Engineer: The binder covers a patch of strands, a helix and several loops, including the N-terminal tail, on a SnoaL-like domain-containing protein from leotiomyceta.

The target is: MGSAHPPKEDSIVAFEQVLPELKKTLVHLRHDYNKHEPEYFAAVENLSDHDLVGFSADNFESVRAATSAYGIHLFGKLRIPAMSDPSGPAYVHFRIFIGGGDEPPKLHCIHTEERDDPSGGKTYKAIFTKDDELEWFDT

The starting minibinder is: NPGIFTLTEEQGARMSIERLRRMLGLIDEAMSNGDLSEEERRNYEQAKKKLQEAIAEKEAEEAKKAKQ

Computed backbone of the complex, before any changes:
């Protein structure tokens, strides 16, 4: 993957093309996870749907690019404006696929992470902090 | 998986010149923004070459149509 950098015109265009799907998907994802796996979205449990997806291109803070045999992958870091703690969970990580052919850019996923805890057990999150780096993720 | 982007002749033919330019611009953004491993640089340069060839082909086609 390339280095994380501020998005420029072409990354912003791709983001804007998937933005309606990104908002819809994030709302549905929180709803579905809260049924049986509420830990993933615990950090935003008190946000309305409106506040959860109150972001725009101005909140698209960082992007990393990679190529694969099939196209270009963008991994994005997106701030939720309603989350006010600058050191706390406030960020969504998402992935866009831009393939060969004429299909529009596609939202591949919104990242949900399961991680082993040094103290034992596991942690689960979909809302990241400012210091969490964009990594390659498939889900 | 990360790797070398391949653009088939069929895929290039179906893509608009605007889409090709957007993809090239994404690669240029990534290449201009810091340290790349040699493998990453190679992958980007190969992808860029493929996209530039496809763009040149589209421009030549448009030039022919403009003269008809």
């Amino acid at each position: 993957m390339g280095s994380a950098h501020p998005p420029k015109e072409d990354s912003i265009v791709a983001f804007e093309q998937v933005l309606p799907e990104l908002k819809k998907t994030l709302v549905h994802l929180r709803h579905d996870y809260n049924k049986h796996e509420p830990e993933y979205f615990a950090a935003v449990e008190n946000l309305s749907d409106h506040d959860l997806v109150g972001f725009s291109a101005d909140n698209f803070e960082s992007v990393r690019a990679a190529t694969s045999a099939y196209g270009i992958h963008l991994f994005g870091k997106l701030r939720i404006p309603a989350m006010s703690d600058p050191s706390g969970p406030a960020y969504v990580h998402f992935r866009i696929f831009i393939g060969g052919g004429d299909e529009p850019p596609k939202l591949h996923c919104i990242h949900t992470e399961e991680r082993d805890d040094p103290s034992g057990g596991k942690t689960y999150k979909a809302i990241f902090t400012k210091d969490d780096e964009l990594e390659w993720f498939d889900t | 998986n990360p790797g070398i982007f391949t653009l088939t002749e069929e895929q290039g033919a179906r893509m608009s010149i605007e889409r090709l330019r957007r993809m090239l611009g994404l690669i240029d953004e990534a290449m201009s923004n810091g340290d790349l491993s040699e493998e990453e640089r190679r992958n980007y340069e190969q992808a860029k070459k493929k996209l530039q060839e496809a763009i040149a082909e589209k421009e030549a086609e448009e030039a022919k149509k403009a003269k008809q």

How are changes judged?

Analyst: All structures and outcomes are computed, inferred from predicted interfaces rather than measured. Each step changes the best binder so far, the reference, and is compared with it.

Engineer: What do F5R and N33L do?

Analyst: They are predicted to destabilize the complex greatly. Binder loop residues F5 and N33 originally rest on target Y70/G71 and H5, respectively. The variant cannot be placed reliably, so its contacts offer no explanation.

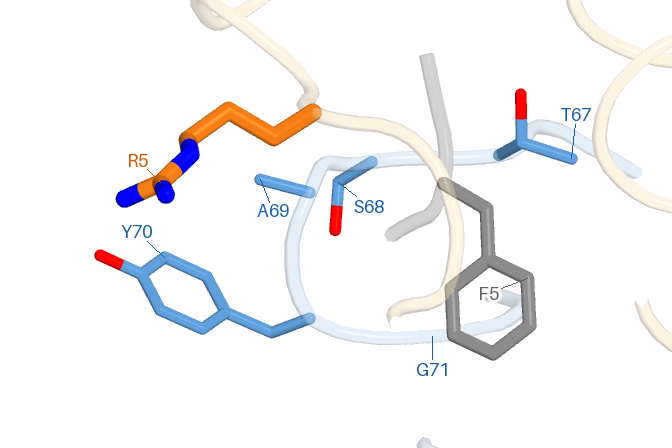
F5R, overlaid on the earlier pose near target Y70 and G71, with the old side chain gray, the new orange and target residues blue. Only one of the repeated predictions is pictured each time, with dashes for its possible hydrogen bonds; only those that persist from model to model count as bonds in the text.

Engineer: And L26V with E29M, in helix 2?

Analyst: Strong destabilization is predicted, again with an uncertain pose. L26 nestles against target D10, S11, I72 and L74, while E29 hydrogen-bonds to target K8, D10 and S11. Valine may fall short, and methionine lacks the bonding carboxylate.

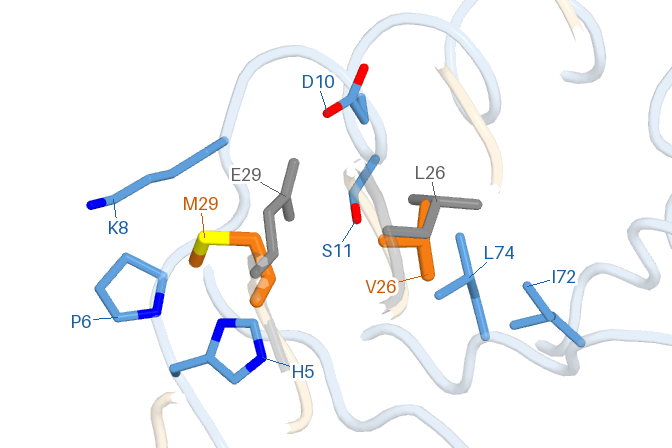
L26V and E29M near target K8, S11, I72 and L74.

Engineer: What about L36N and E40D?

Analyst: This pair is predicted to stabilize the complex and becomes the reference. Loop residue L36 only grazes target G2, whereas N36 hydrogen-bonds to target S3. In helix 3, D40 keeps the bond to target M1 and adds contact with G2. Short polar groups may suit this tail's accessible backbone.

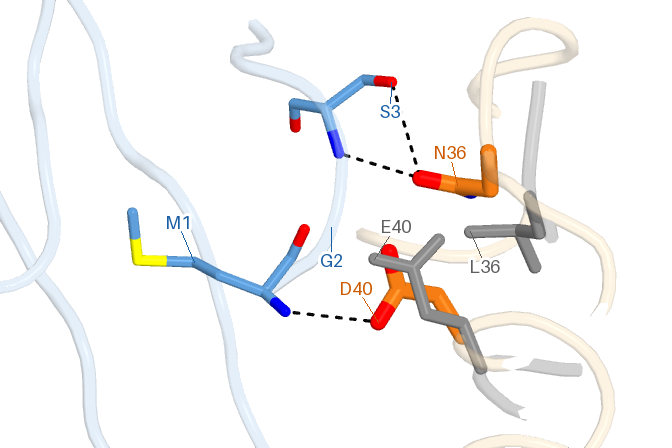
L36N and E40D beside target M1, G2 and S3.

Engineer: How do L26F and E29L fare?

Analyst: They are predicted to destabilize the complex. F26 additionally reaches target I98, but L29 cannot make glutamate's hydrogen bonds to target K8 and S11. That loss may outweigh the added packing.

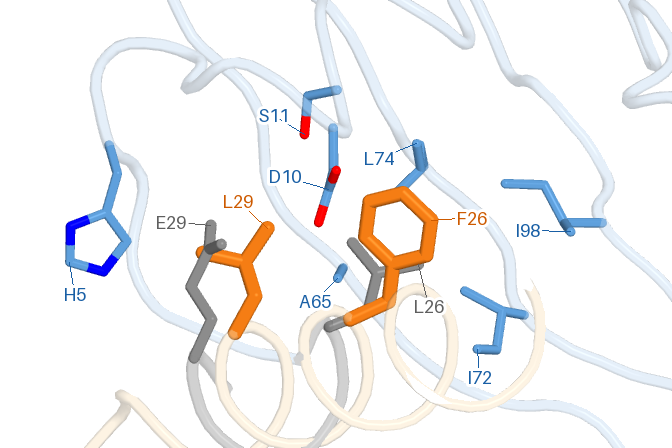
L26F and E29L near target H5, S11 and I98, with the old binder overlaid on the new pose.

Engineer: And M23F with E29D?

Analyst: Destabilization is predicted here too. In helix 2, F23 keeps target I72 and I98 and adds G99 and G100. D29 still touches target K8 but loses the hydrogen bonds, suggesting that charge cannot replace reach.

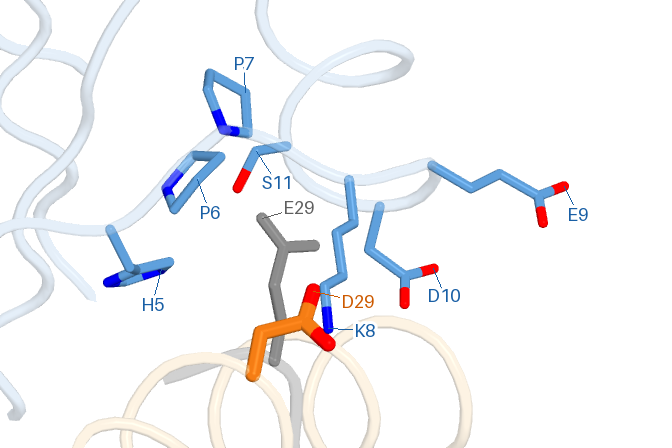
E29D beside target H5, K8 and S11.

Engineer: What follows from R14K and Y44F?

Analyst: Predicted stability is about the same, so the reference stays. Either residue at 14 only brushes target D102. In helix 3, F44 loses tyrosine's bonds to the target backbone but still covers target G2, A65 and T67, so the hydroxyl seems dispensable.

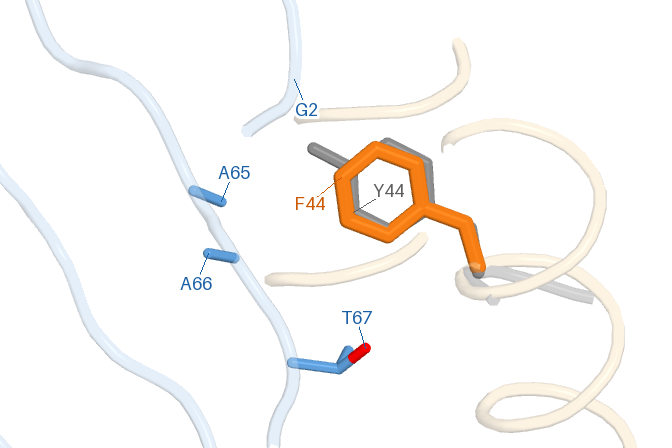
Y44F against target G2, A65 and T67.

Engineer: How about M23W and N36Q?

Analyst: They are predicted to destabilize the complex severely. W23 trades packing on target I98 for a bond to its backbone and spreads onto nearby glycines, while Q36 loses the bonds to target S3. Either larger side chain may fit poorly.

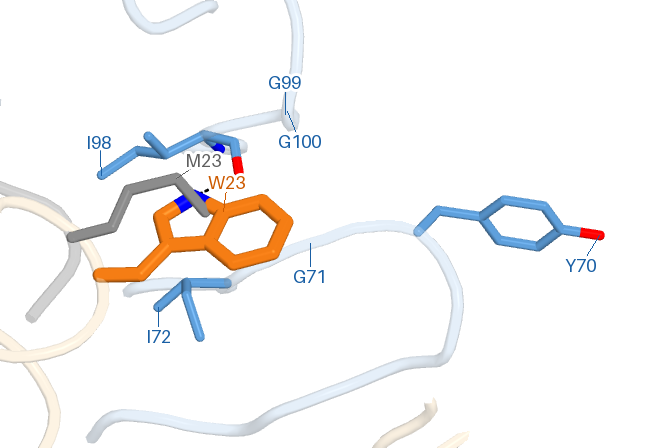
M23W among target G71, I72 and I98–G100.

Engineer: And P2A with Q11R?

Analyst: The prediction hardly moves, and neither is kept. Binder A2 touches target W136 as proline does. In helix 1, R11 gains a bond to the backbone of target A69, without evident benefit.

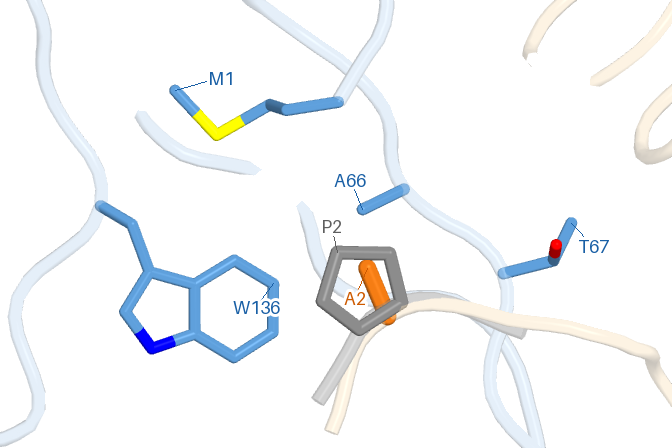
P2A near target T67 and W136.

Engineer: What do N1G and R19D give?

Analyst: Little predicted difference, leaving the reference in place. Binder position 1 stays peripheral. In helix 2, D19 drops arginine's bonds to target G99 and E103, and binder R22 loses its salt bridges to target E9 and D10. Those links may be expendable, or offset by new packing from binder P2 and F5.

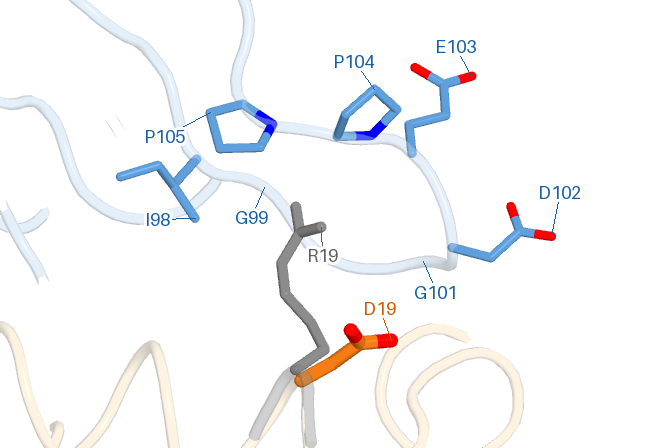
R19D near target G99, G101 and E103.

Engineer: Take G3P with D40E.

Analyst: That step is predicted to destabilize the complex. Proline, which has no backbone NH, loses binder G3's bonds to target T67. E40 still touches target M1 and G2 but loses the bond to M1. Either loss could contribute.

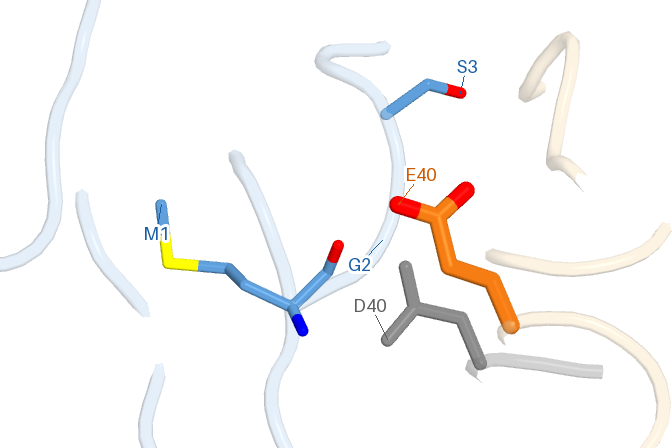
D40E beside target M1, G2 and S3.

Engineer: What about F5A and N33M?

Analyst: The prediction is a large destabilization. Binder A5 has no lasting contact, and neighbouring G3 and I4 lose backbone bonds to target T67 and A69. M33 exchanges a bond to target A4 for wider packing on the tail. A loosened N-terminal binder loop is one possible cause.

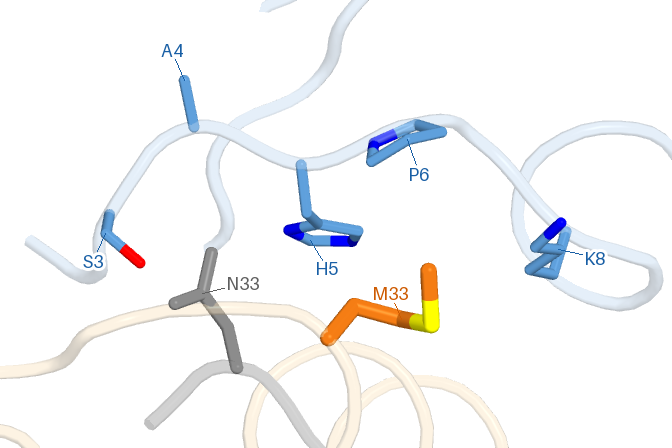
N33M near target A4, H5, P6 and K8.

Engineer: And G3V with R19K?

Analyst: Predicted stability holds level, so neither is adopted. V3 swaps bonds to target T67 for packing on S68 and A69. K19 keeps arginine's backbone partners and adds target G101. A gain and a loss might cancel.

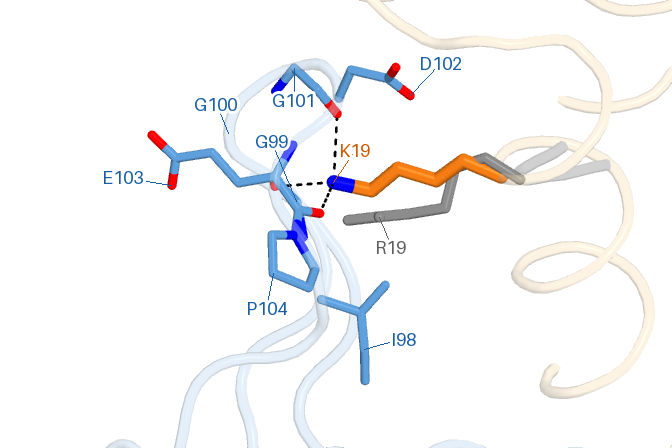
R19K beside target G99, G101 and E103.

Engineer: How do F5V and D40F come out?

Analyst: They are predicted to destabilize the complex sharply. V5 shifts from target G71 to T67 and S68. F40 stays against target M1 and G2 without aspartate's hydrogen bond, and binder Y44 loses its bond to target G2. The tail may need a polar partner here.

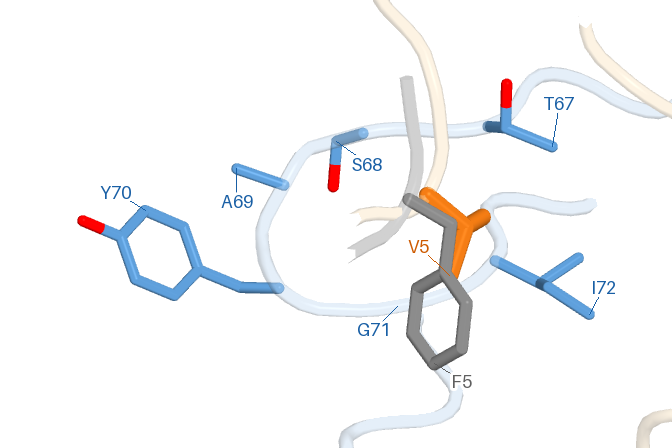
F5V near target T67, S68 and G71.

Engineer: And F5S with R14K?

Analyst: No real change is predicted, and the reference stands. K14 remains marginal. S5 leaves target G71, but its backbone bonds to target T67, and binder L7 bonds to target S68. This new pairing may replace the bonds lost by binder G3 and I4, so a ring at 5 is not always needed.

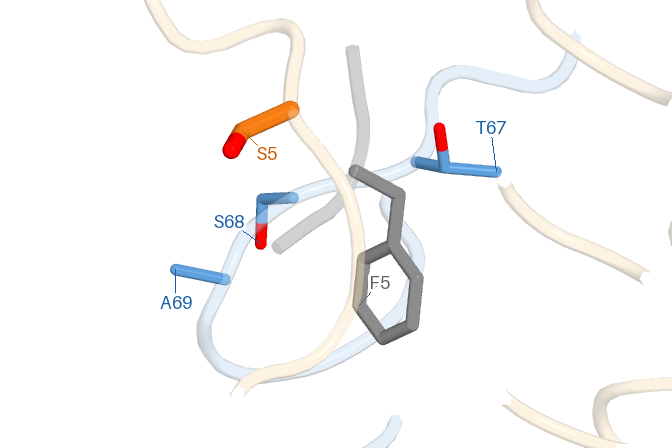
F5S near target T67–A69, with the old binder overlaid on the new pose.

Engineer: What happens with R19H and Y44R?

Analyst: Heavy destabilization is predicted. H19 keeps only the bond to target G99, and R44 gives up tyrosine's bonds and packing around target G2, A65 and T67. Since position 19 tolerates aspartate in another pair, the missing ring is the likelier cause, though it is not isolated.

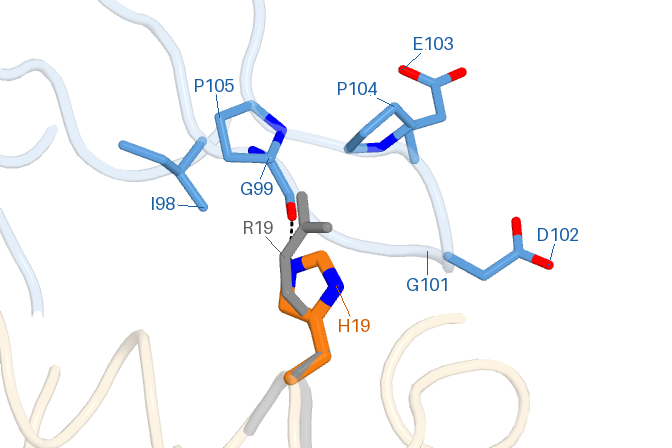
R19H near target G99 and E103.

Engineer: How about M15Y and G25R?

Analyst: The pair is predicted to be roughly neutral and is not kept. Loop residue Y15 lies on target G100 and G101, as methionine does. In helix 2, R25 gains a salt bridge to target D10, but binder R22 loses one to target E9, perhaps an even trade.

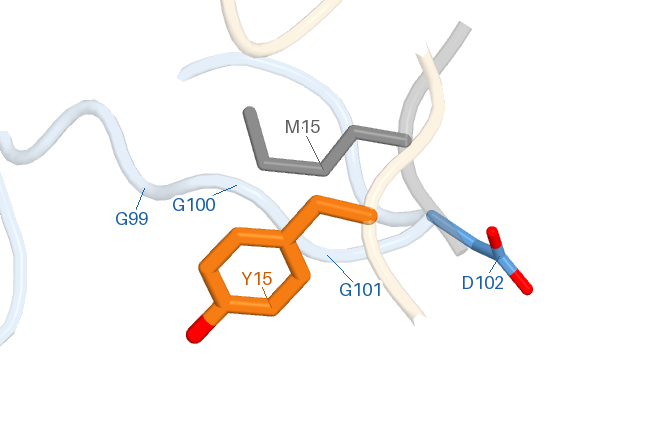
M15Y against target G99–D102.

Engineer: And M15Y with R19K?

Analyst: Together they are predicted to stabilize the complex, and both enter the reference. Y15 now hydrogen-bonds to the backbone of target G100 and G101, and K19 to that of target G99, G101 and E103. Binder R14 also gains a backbone bond to target D102. Glycines leave backbone exposed, which plausibly suits these donors. Each change appears earlier in a neutral pair, so they may cooperate, or their earlier partners may mask a benefit.

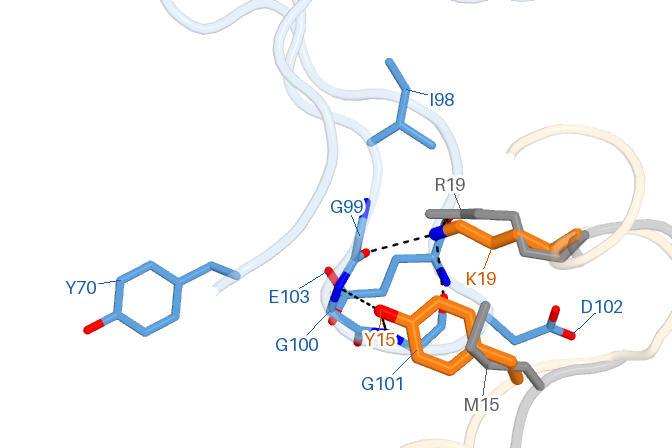
M15Y and R19K along target G99–E103.

Engineer: Which design is best overall?

Analyst: The one carrying M15Y, R19K, L36N and E40D, whose complex is predicted to be far more stable than the starting one, with a confidently modelled interface.

Its sequence is: NPGIFTLTEEQGARYSIEKLRRMLGLIDEAMSNGDNSEEDRRNYEQAKKKLQEAIAEKEAEEAKKAKQ

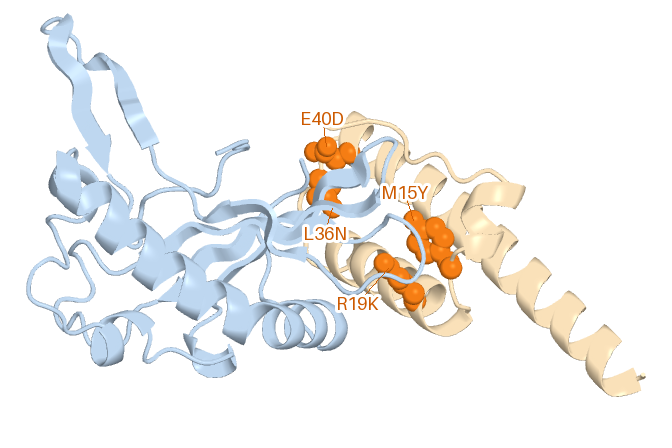
The final complex, with the target pale blue, the binder pale orange and changed side chains as orange spheres.

Engineer: What does this target want from a binder?

Analyst: The predictions favor hydrogen bonds to exposed target backbone around a modest hydrophobic core, though paired changes make individual roles inferences. Binder M23, L26 and I27 supply that core, covering target I72, L74 and I98. Tyrosine at 15 with lysine at 19 suits the glycine-rich loop. The target's N-terminal region favors glutamate's reach at binder position 29, short polar groups at 36 and 40, and an aromatic ring at 44. The binder's N-terminal loop should stay close along target T67–A69, where more than one backbone pairing seems workable.

The predictions argue against replacing E29, putting aromatics at 23, enlarging 36 or 40, or trading the ring at 44 for arginine. Extra packing seems a poor exchange for the hydrogen bonds to the target's tail, and salt bridges at binder positions 22 and 25 show no clear benefit.